Minibinder design against a Drosophila melanogaster protein

Target sequence: MDSGYSTVQILLAILLISRCKAARKWDYEPILISATSSDDSLIKLEPNIVRLGRGQYGLSARVEWNYDVTEETMVDAIVYRSSTGDESDYKLLPYSVPKQSFYDYMNTFYKDVVMKNFANCSNVPQFEGEFQPPWPKQTYIGDKCTVAGDGLPDMVPQGFYKIIFNCTGPDQPSWSLIAVFKIINKMF

Starting binder, 65 residues: SEEQLQIVLRQVRRVVERGADEEAGMRYFGFLPLFFRVDNDPEEVERRALEAIREARRRRAAAQQ

Folding the sequences together gives this model.
């Protein structure tokens, strides 16, 4: 598991959805996860979906983080849905992580979701109170990380969901994580 | 659960306090159920989200005096 803002958000969504499938009117299947970076020498992201057995999925990732995060580093995330999975059929949903500084995100979503759920499967930073810069430049490893609990409502429109997480800023690389998962209504 | 809804509301309040407008706050509220179980009545939770966002905006405005 990387300690990068975007990778953990996307990974948590996929993992949380997979845990809901046993008690819901729908099943969940991760389709792909990928990453792009404008400069792999400054940040390289290698996420993978791994099967844990019995229809359970986890996430493993290696992130080489070799640049300094600053107050100007910004993150956001957007969500699309397609009923068919065809690229031309994806439509933007009114759900997003609003564009915000990396540090503000560390004090919200990271603290309440990532730090708690990935402490035992990764080397993501652990802290109390407000996050104190700097963000460590190092290699982050997540191994078969999972998230407990149910995140989705009882009725979820079936189809393909695409989450794109972005990290940008002046004088730094830009990078993205793209995750696609499929929700299928249970058949009797 | 109510406990997880309170976490969601706290996160939404924080992003609004830090500069997000009402629309961005509501988009974030719609995103967070991917990670937290919010199984309360949808109309009630939307009302609570709007109330939390508007209170956070008022606090931000007051702090900027």
């Amino acid at each position: 598991m990387d300690s990068g803002y975007s990778t953990v958000q996307i990974l948590l969504a996929i993992l949380l959805i997979s845990r809901c499938k046993a008690a819901r009117k729908w099943d969940y299947e991760p389709i792909l996860i990928s990453a792009t970076s404008s400069d792999d020498s400054l940040i390289k992201l290698e996420p993978n979906i791994v099967r844990l057995g019995r229809g359970q999925y986890g996430l493993s990732a290696r992130v080489e983080w070799n640049y300094d995060v600053t107050e100007e580093t910004m993150v956001d995330a957007i969500v699309y849905r397609s009923s068919t999975g065809d690229e031309s059929d994806y439509k933007l949903l009114p759900y997003s992580v609003p564009k915000q500084s990396f540090y503000d995100y560390m004090n919200t979503f990271y603290k309440d979701v990532v730090m708690k759920n990935f402490a035992n499967c990764s080397n993501v930073p652990q802290f109390e109170g407000e996050f104190q810069p700097p963000w460590p430049k190092q290699t982050y490893i997540g191994d078969k990380c999972t998230v407990a609990g149910d995140g989705l409502p009882d009725m979820v429109p079936q189809g393909f969901y695409k989450i794109i997480f972005n990290c940008t800023g002046p004088d730094q690389p830009s990078w993205s994580l793209i995750a696609v998962f499929k929700i299928i209504n249970k058949m009797f | 659960s109510e406990e997880q809804l309170q976490i969601v509301l706290r996160q939404v309040r924080r992003v609004v306090e830090r500069g997000a407008d009402e629309e961005a706050g509501m988009r974030y509220f719609g995103f967070l159920p991917l990670f937290f179980r919010v199984d309360n009545d949808p109309e009630e939770v939307e009302r609570r989200a709007l109330e939390a966002i508007r209170e956070a905006r008022r606090r931000r405005a007051a702090a900027q005096q």

The site combines a helical stretch of the target (D104 to V113), a loop (L93 to Q100) and a patch from D150 to D154. The binder's first helix sets R10, R14 and R18 against the acidic target residues D112, E130 and D104. Its second helix meets the target loop through R27, Y28 and F31, and target F109 through L32 and F35. All structures and binding effects here are computed, not measured. Each design mutates the parent, meaning the best binder so far.

Design 1 changes R to Y at position 18 and Y to F at position 28, and predicted binding deteriorates sharply. In the parent, binder R18 forms a salt bridge with target D104, while binder Y28 lies against target V97 and P98. Tyrosine cannot supply the charge and phenylalanine lacks the hydroxyl, but the variant has no reliable pose to show which matters.

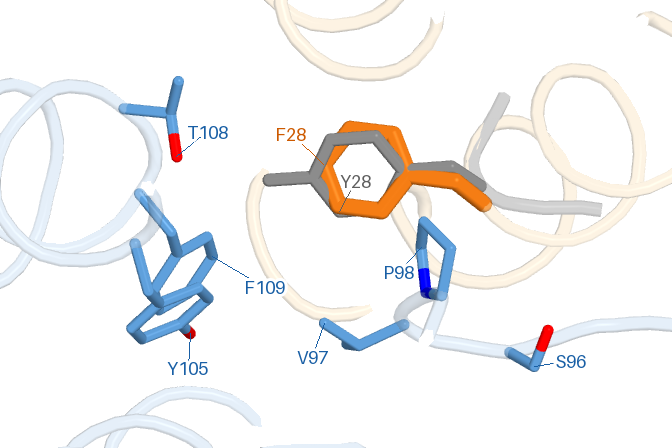
Y to F at position 28, laid onto the parent's pose near target S96, V97 and P98, with the old side chain gray, the new one orange and target residues blue. Throughout, dashed lines are the polar contacts of just the one model drawn; the text goes by what most predictions agree on, which may be fewer bonds.

In design 2, L to M at position 34 with F to T at position 35 greatly lowers predicted affinity. Binder L34 had touched target L152, and binder F35 had rested against target Q9, A13 and F109. The complex cannot be modelled with confidence, but a small polar threonine is plausibly a poor substitute for a ring in these largely nonpolar surroundings.

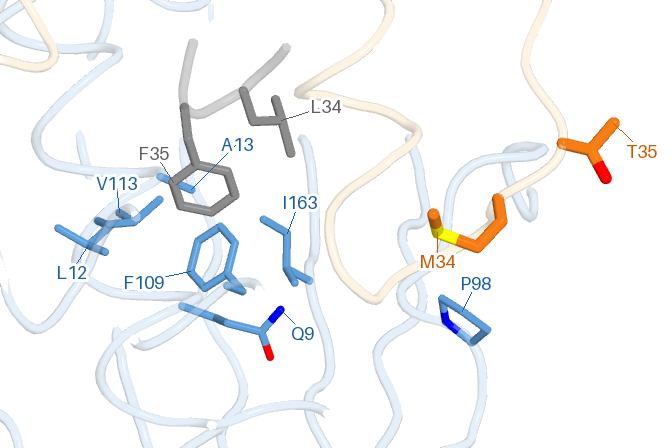
F to T at position 35 and L to M at position 34, laid onto the parent's pose near target Q9, A13 and F109.

Design 3 pairs L to M at position 34 with F to L at position 35, and the computed result is much weaker binding, again with an uncertain pose. Keeping position 35 hydrophobic is not enough here. The ring may be needed, or the methionine shared with design 2 may be responsible.

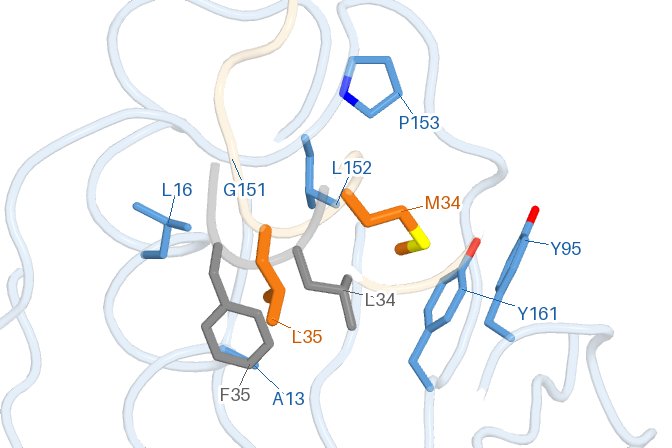
F to L at position 35 and L to M at position 34, laid onto the parent's pose near target A13, Y95 and L152.

Design 4, with Q to M at position 11 and L to H at position 32, shows far poorer predicted binding. The mutations remove the side chain that hydrogen-bonds to target D112 and the F109 backbone, and put a polar ring where leucine met F109. No dependable pose emerges to separate these effects.

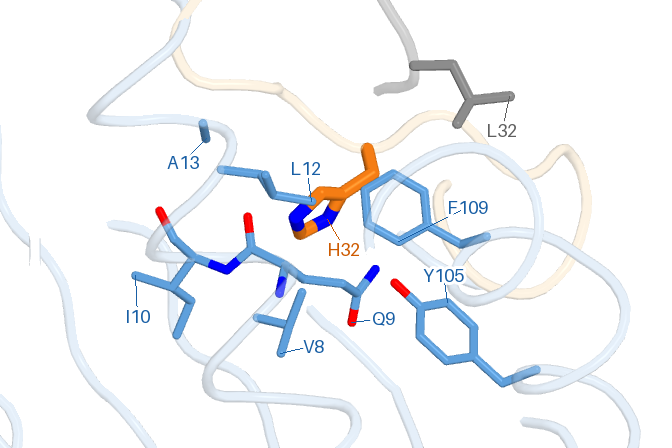
L to H at position 32, laid onto the parent's pose near target Y105 and F109.

In design 5, Q to M at position 11 with P to L at position 33 leaves a stronger predicted binder. Binder M11 gives up glutamine's hydrogen bonds and lies against target T108 and D112. Binder L33 only grazes target G151, much as proline did, though removing a proline may steady the second helix. Either mutation could supply the gain, and methionine's presence here casts suspicion on the histidine in design 4. This design becomes the parent.

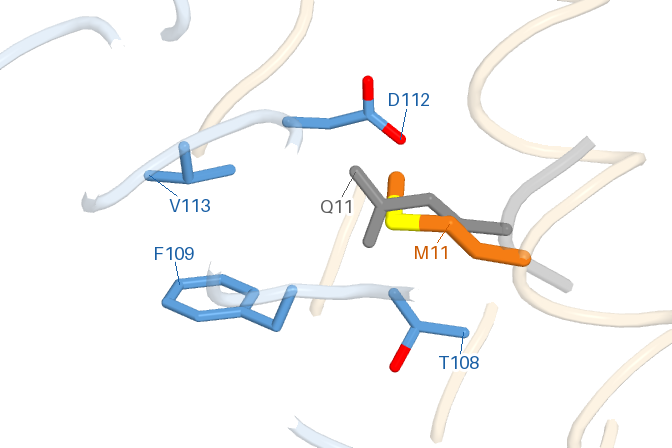
Q to M at position 11, beside target T108, F109 and D112.

Design 6 changes L to G at position 32 and L to T at position 33, and predicted binding holds about steady. Glycine loses the contact with target F109, and threonine only brushes target G151 and P153. Binder Y28 gains a hydrogen bond to target T108, while binder M11 and V15 lose touch with target D112 and P98. Leucine 32 thus looks dispensable, so histidine there may have been an awkward fit. The parent is kept.

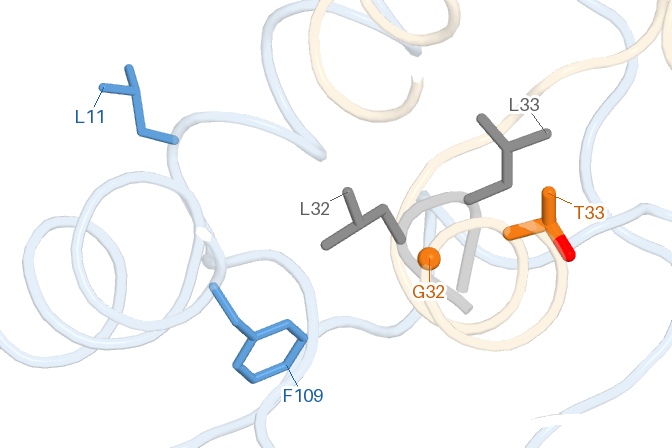
L to T at position 33 and L to G at position 32, with target L11 and F109.

In design 7, R to Y at position 27 with R to S at position 37 lowers predicted affinity steeply. Tyrosine still lies along target P94 and Y95 and keeps the backbone pairing with S96, but arginine's other hydrogen bonds, to S96 and the L93 backbone, disappear. Position 37 makes only glancing contact near target D150 before and after. The lost bonds may contribute, as may removing positive charge near an acidic patch.

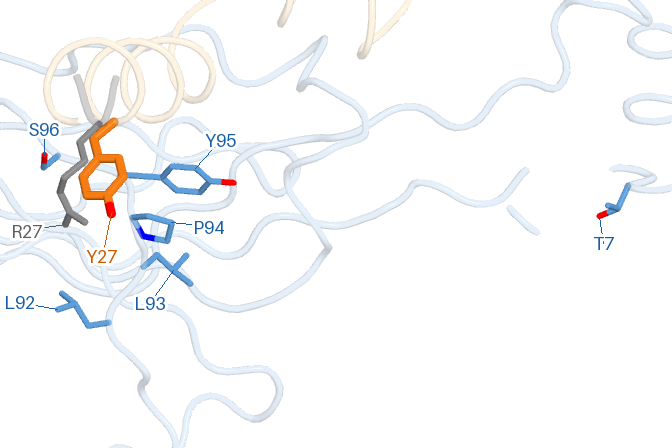
R to Y at position 27, beside target L93, P94, Y95 and S96.

Design 8 combines R to Y at position 18 with Y to R at position 28, and is computed to bind much more weakly, with no trustworthy pose. It gives up the salt bridge to target D104 and puts a charge where a ring covered nonpolar target V97 and P98. Sharing tyrosine 18 with design 1 suggests, without proving, that the arginine there matters.

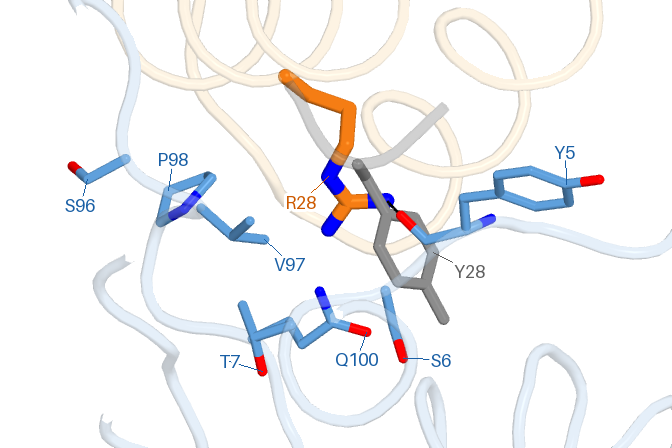
Y to R at position 28, beside target S96, V97 and P98.

Design 9, with N to E at position 40 and V to L at position 45, shows essentially unchanged predicted binding. Neither position had a lasting contact. Binder E40 now makes a backbone hydrogen bond to target R19, and binder L45 reaches target L15. These additions outside the main site bring no evident benefit, and the parent stays.

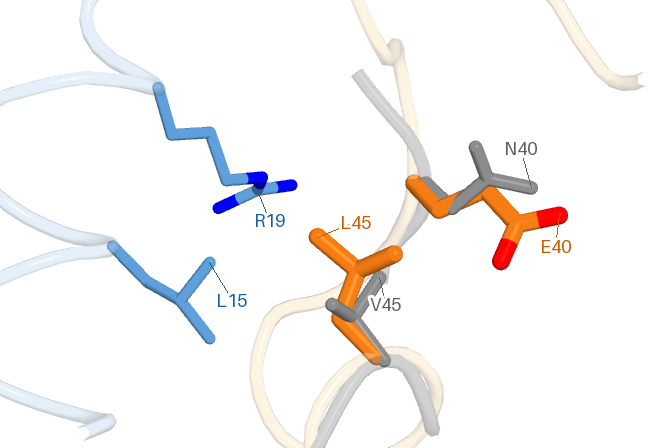
V to L at position 45 and N to E at position 40, with target L15 and R19.

In design 10, R to N at position 14 with L to N at position 34 leaves a far weaker predicted binder, whose placement is uncertain. The parent's R14 bridges target D104 and E130 and lies along N107 and T108. Asparagine is short and neutral, so it probably cannot do this job, and at position 34 it offers little to nonpolar target L152.

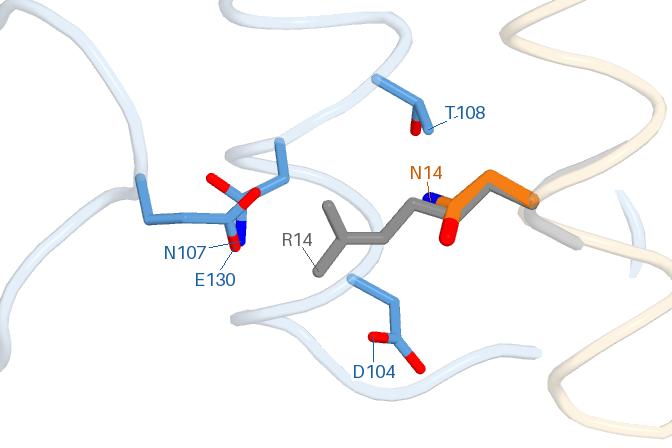
R to N at position 14, laid onto the parent's pose near target D104, N107, T108 and E130.

Design 11 changes R to W at position 27 and R to E at position 37, and predicted binding falls far below the parent's. The pose is unreliable. Tryptophan may be unable to reproduce arginine's hydrogen bonds to the target loop, and glutamate could be repelled by target D150 and D154.

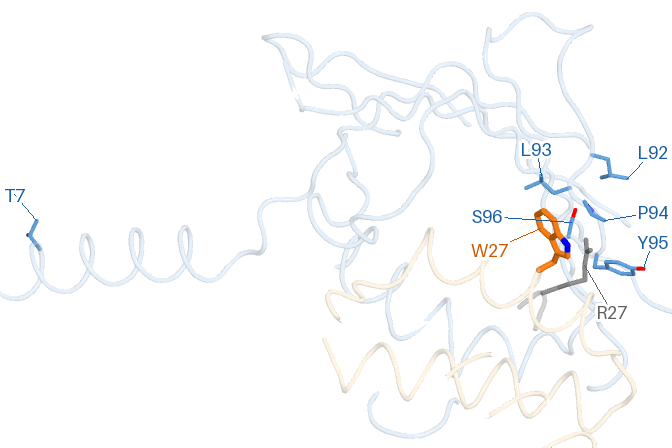
R to W at position 27, beside target L93, P94, Y95 and S96.

In design 12, R to I at position 27 with D to Q at position 39 greatly reduces predicted affinity and yields no credible pose. Binder D39 had no lasting target contact, which makes position 27 the likelier cause. An isoleucine side chain cannot hydrogen-bond to target L93 or S96.

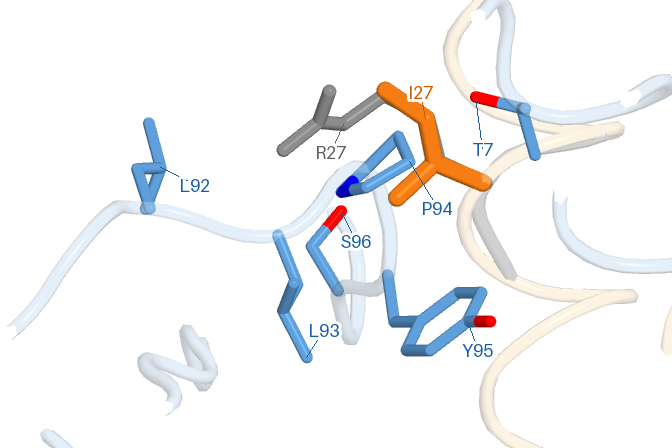
R to I at position 27, laid onto the parent's pose near target L93, P94, Y95 and S96.

Design 13 carries A to L at position 24 and R to T at position 27, and its computed binding is much weaker, again without a settled pose. Binder A24 just reached target P98, so leucine might crowd the loop. Threonine is polar but probably too short to stand in for arginine.

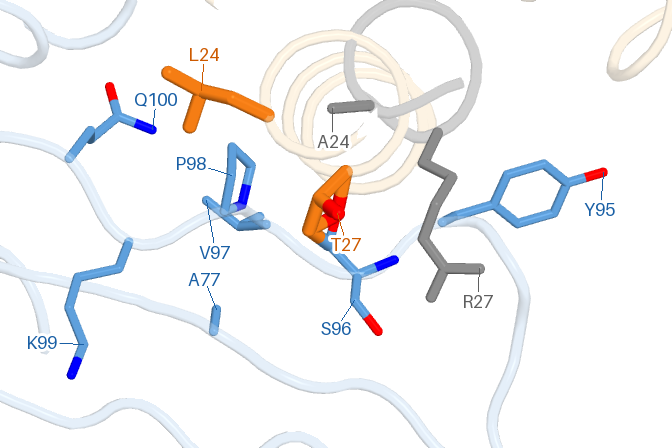
R to T at position 27 and A to L at position 24, beside target Y95, S96, V97 and P98.

Design 14, with E to P at position 46 and R to L at position 57, shows better predicted binding. Both positions are in the binder's third helix, and neither holds a target contact before or after. The pose shifts, so the effect may be indirect, but the contacts do not explain it. This design becomes the parent.

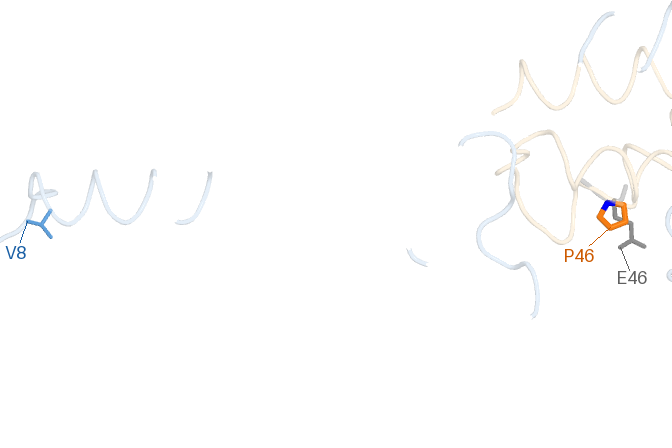
E to P at position 46, with target V8.

In design 15, R to N at position 14 with R to L at position 27 leaves a much weaker predicted binder. Asparagine keeps contact with target T108 but loses N107 and the E130 salt bridge, and binder M11 comes away from target D112. Leucine retains the target P94 contact and S96 backbone pairing, and adds contacts with target S3 and I10. The lost salt bridge is a plausible cause, though neither mutation is tested alone.

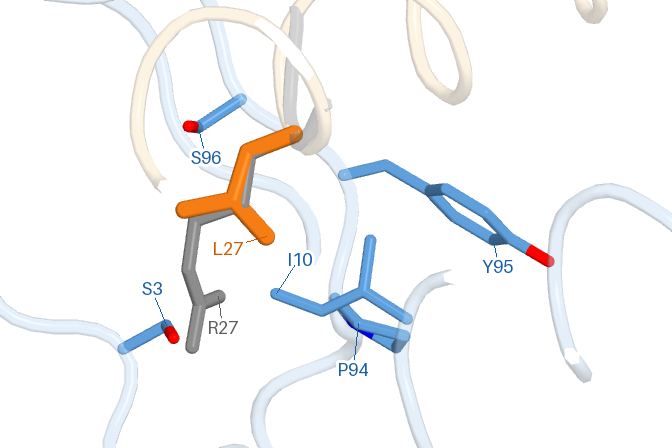
R to L at position 27, with the parent laid onto the new pose near target S3, I10, P94 and S96.

Design 16 changes G to M at position 30 and L to Y at position 34, and predicted binding deteriorates markedly. Light contacts become closer ones: both new side chains meet target Y95, and the tyrosine hydrogen-bonds to it and touches target L152. Binder R27 also regains a hydrogen bond to the target L93 backbone. These gains do not explain the outcome, but the pose shifts, perhaps to accommodate the added bulk.

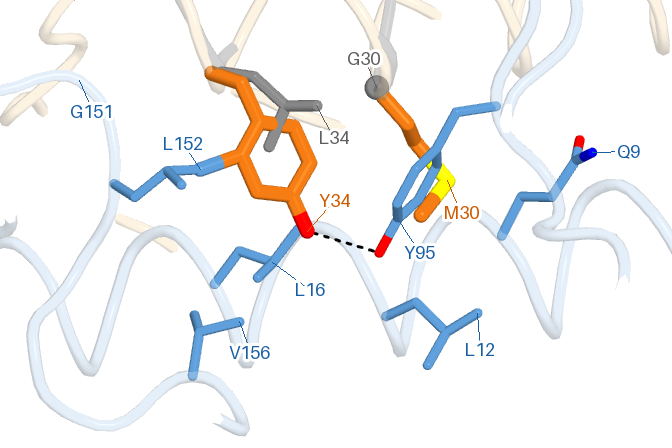
L to Y at position 34 and G to M at position 30, with the parent laid onto the new pose near target Y95 and L152.

In design 17, L to V at position 34 with F to V at position 35 strongly lowers predicted affinity. Binder V34 touches target L152 and pairs with its backbone, while position 35 trades target F109 for V113. Binder R14 and R27 gain bonds to target D104 and L93, to no net benefit. Losing the aromatic contact with F109 may be costly, and valines also tend to destabilize helices.

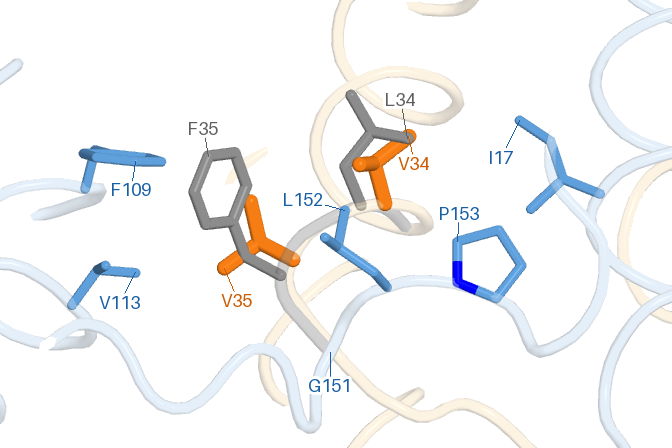
F to V at position 35 and L to V at position 34, with the parent laid onto the new pose near target F109, V113 and L152.

The best binder is design 14, which has a confidently modelled interface and is predicted to bind far better than the start. It carries Q to M at position 11, P to L at position 33, E to P at position 46 and R to L at position 57.

Final binder: SEEQLQIVLRMVRRVVERGADEEAGMRYFGFLLLFFRVDNDPEEVPRRALEAIREALRRRAAAQQ

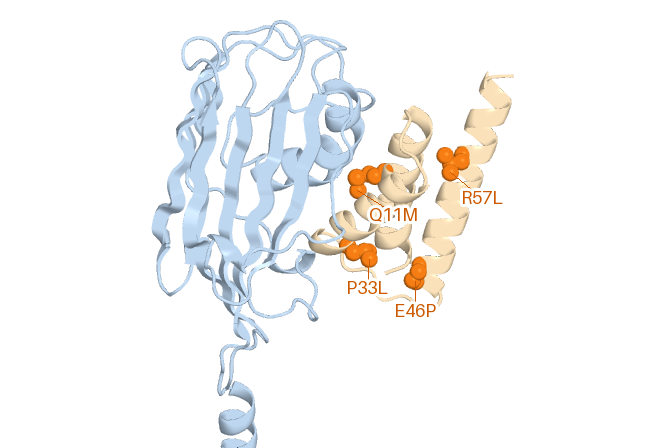
The final complex, with the target pale blue, the binder pale orange and side chains that differ from the start as orange spheres.

Against this target, the predictions favor a first helix with arginines at positions 10, 14 and 18, facing target D112, E130 and D104, and accept methionine at position 11 against target T108. They favor arginine at position 27, whose backbone pairs with target S96, and at position 37, near target D154. The nonpolar center is served by binder Y28 on target V97 and P98, F31 among target V79, Y95, V97 and F109, F35 on target F109, and F36 on target V113. Positions 32 and 33 appear more tolerant, though histidine at 32 is suspect.

The predictions argue against replacing the arginines at 14, 18, 27 and 37, shrinking F35, or exchanging L34, and extra contacts alone are no guarantee of improvement. Every mutation came with a partner, and binder R10, F31 and F36 were never varied, so these preferences for single positions remain inferences.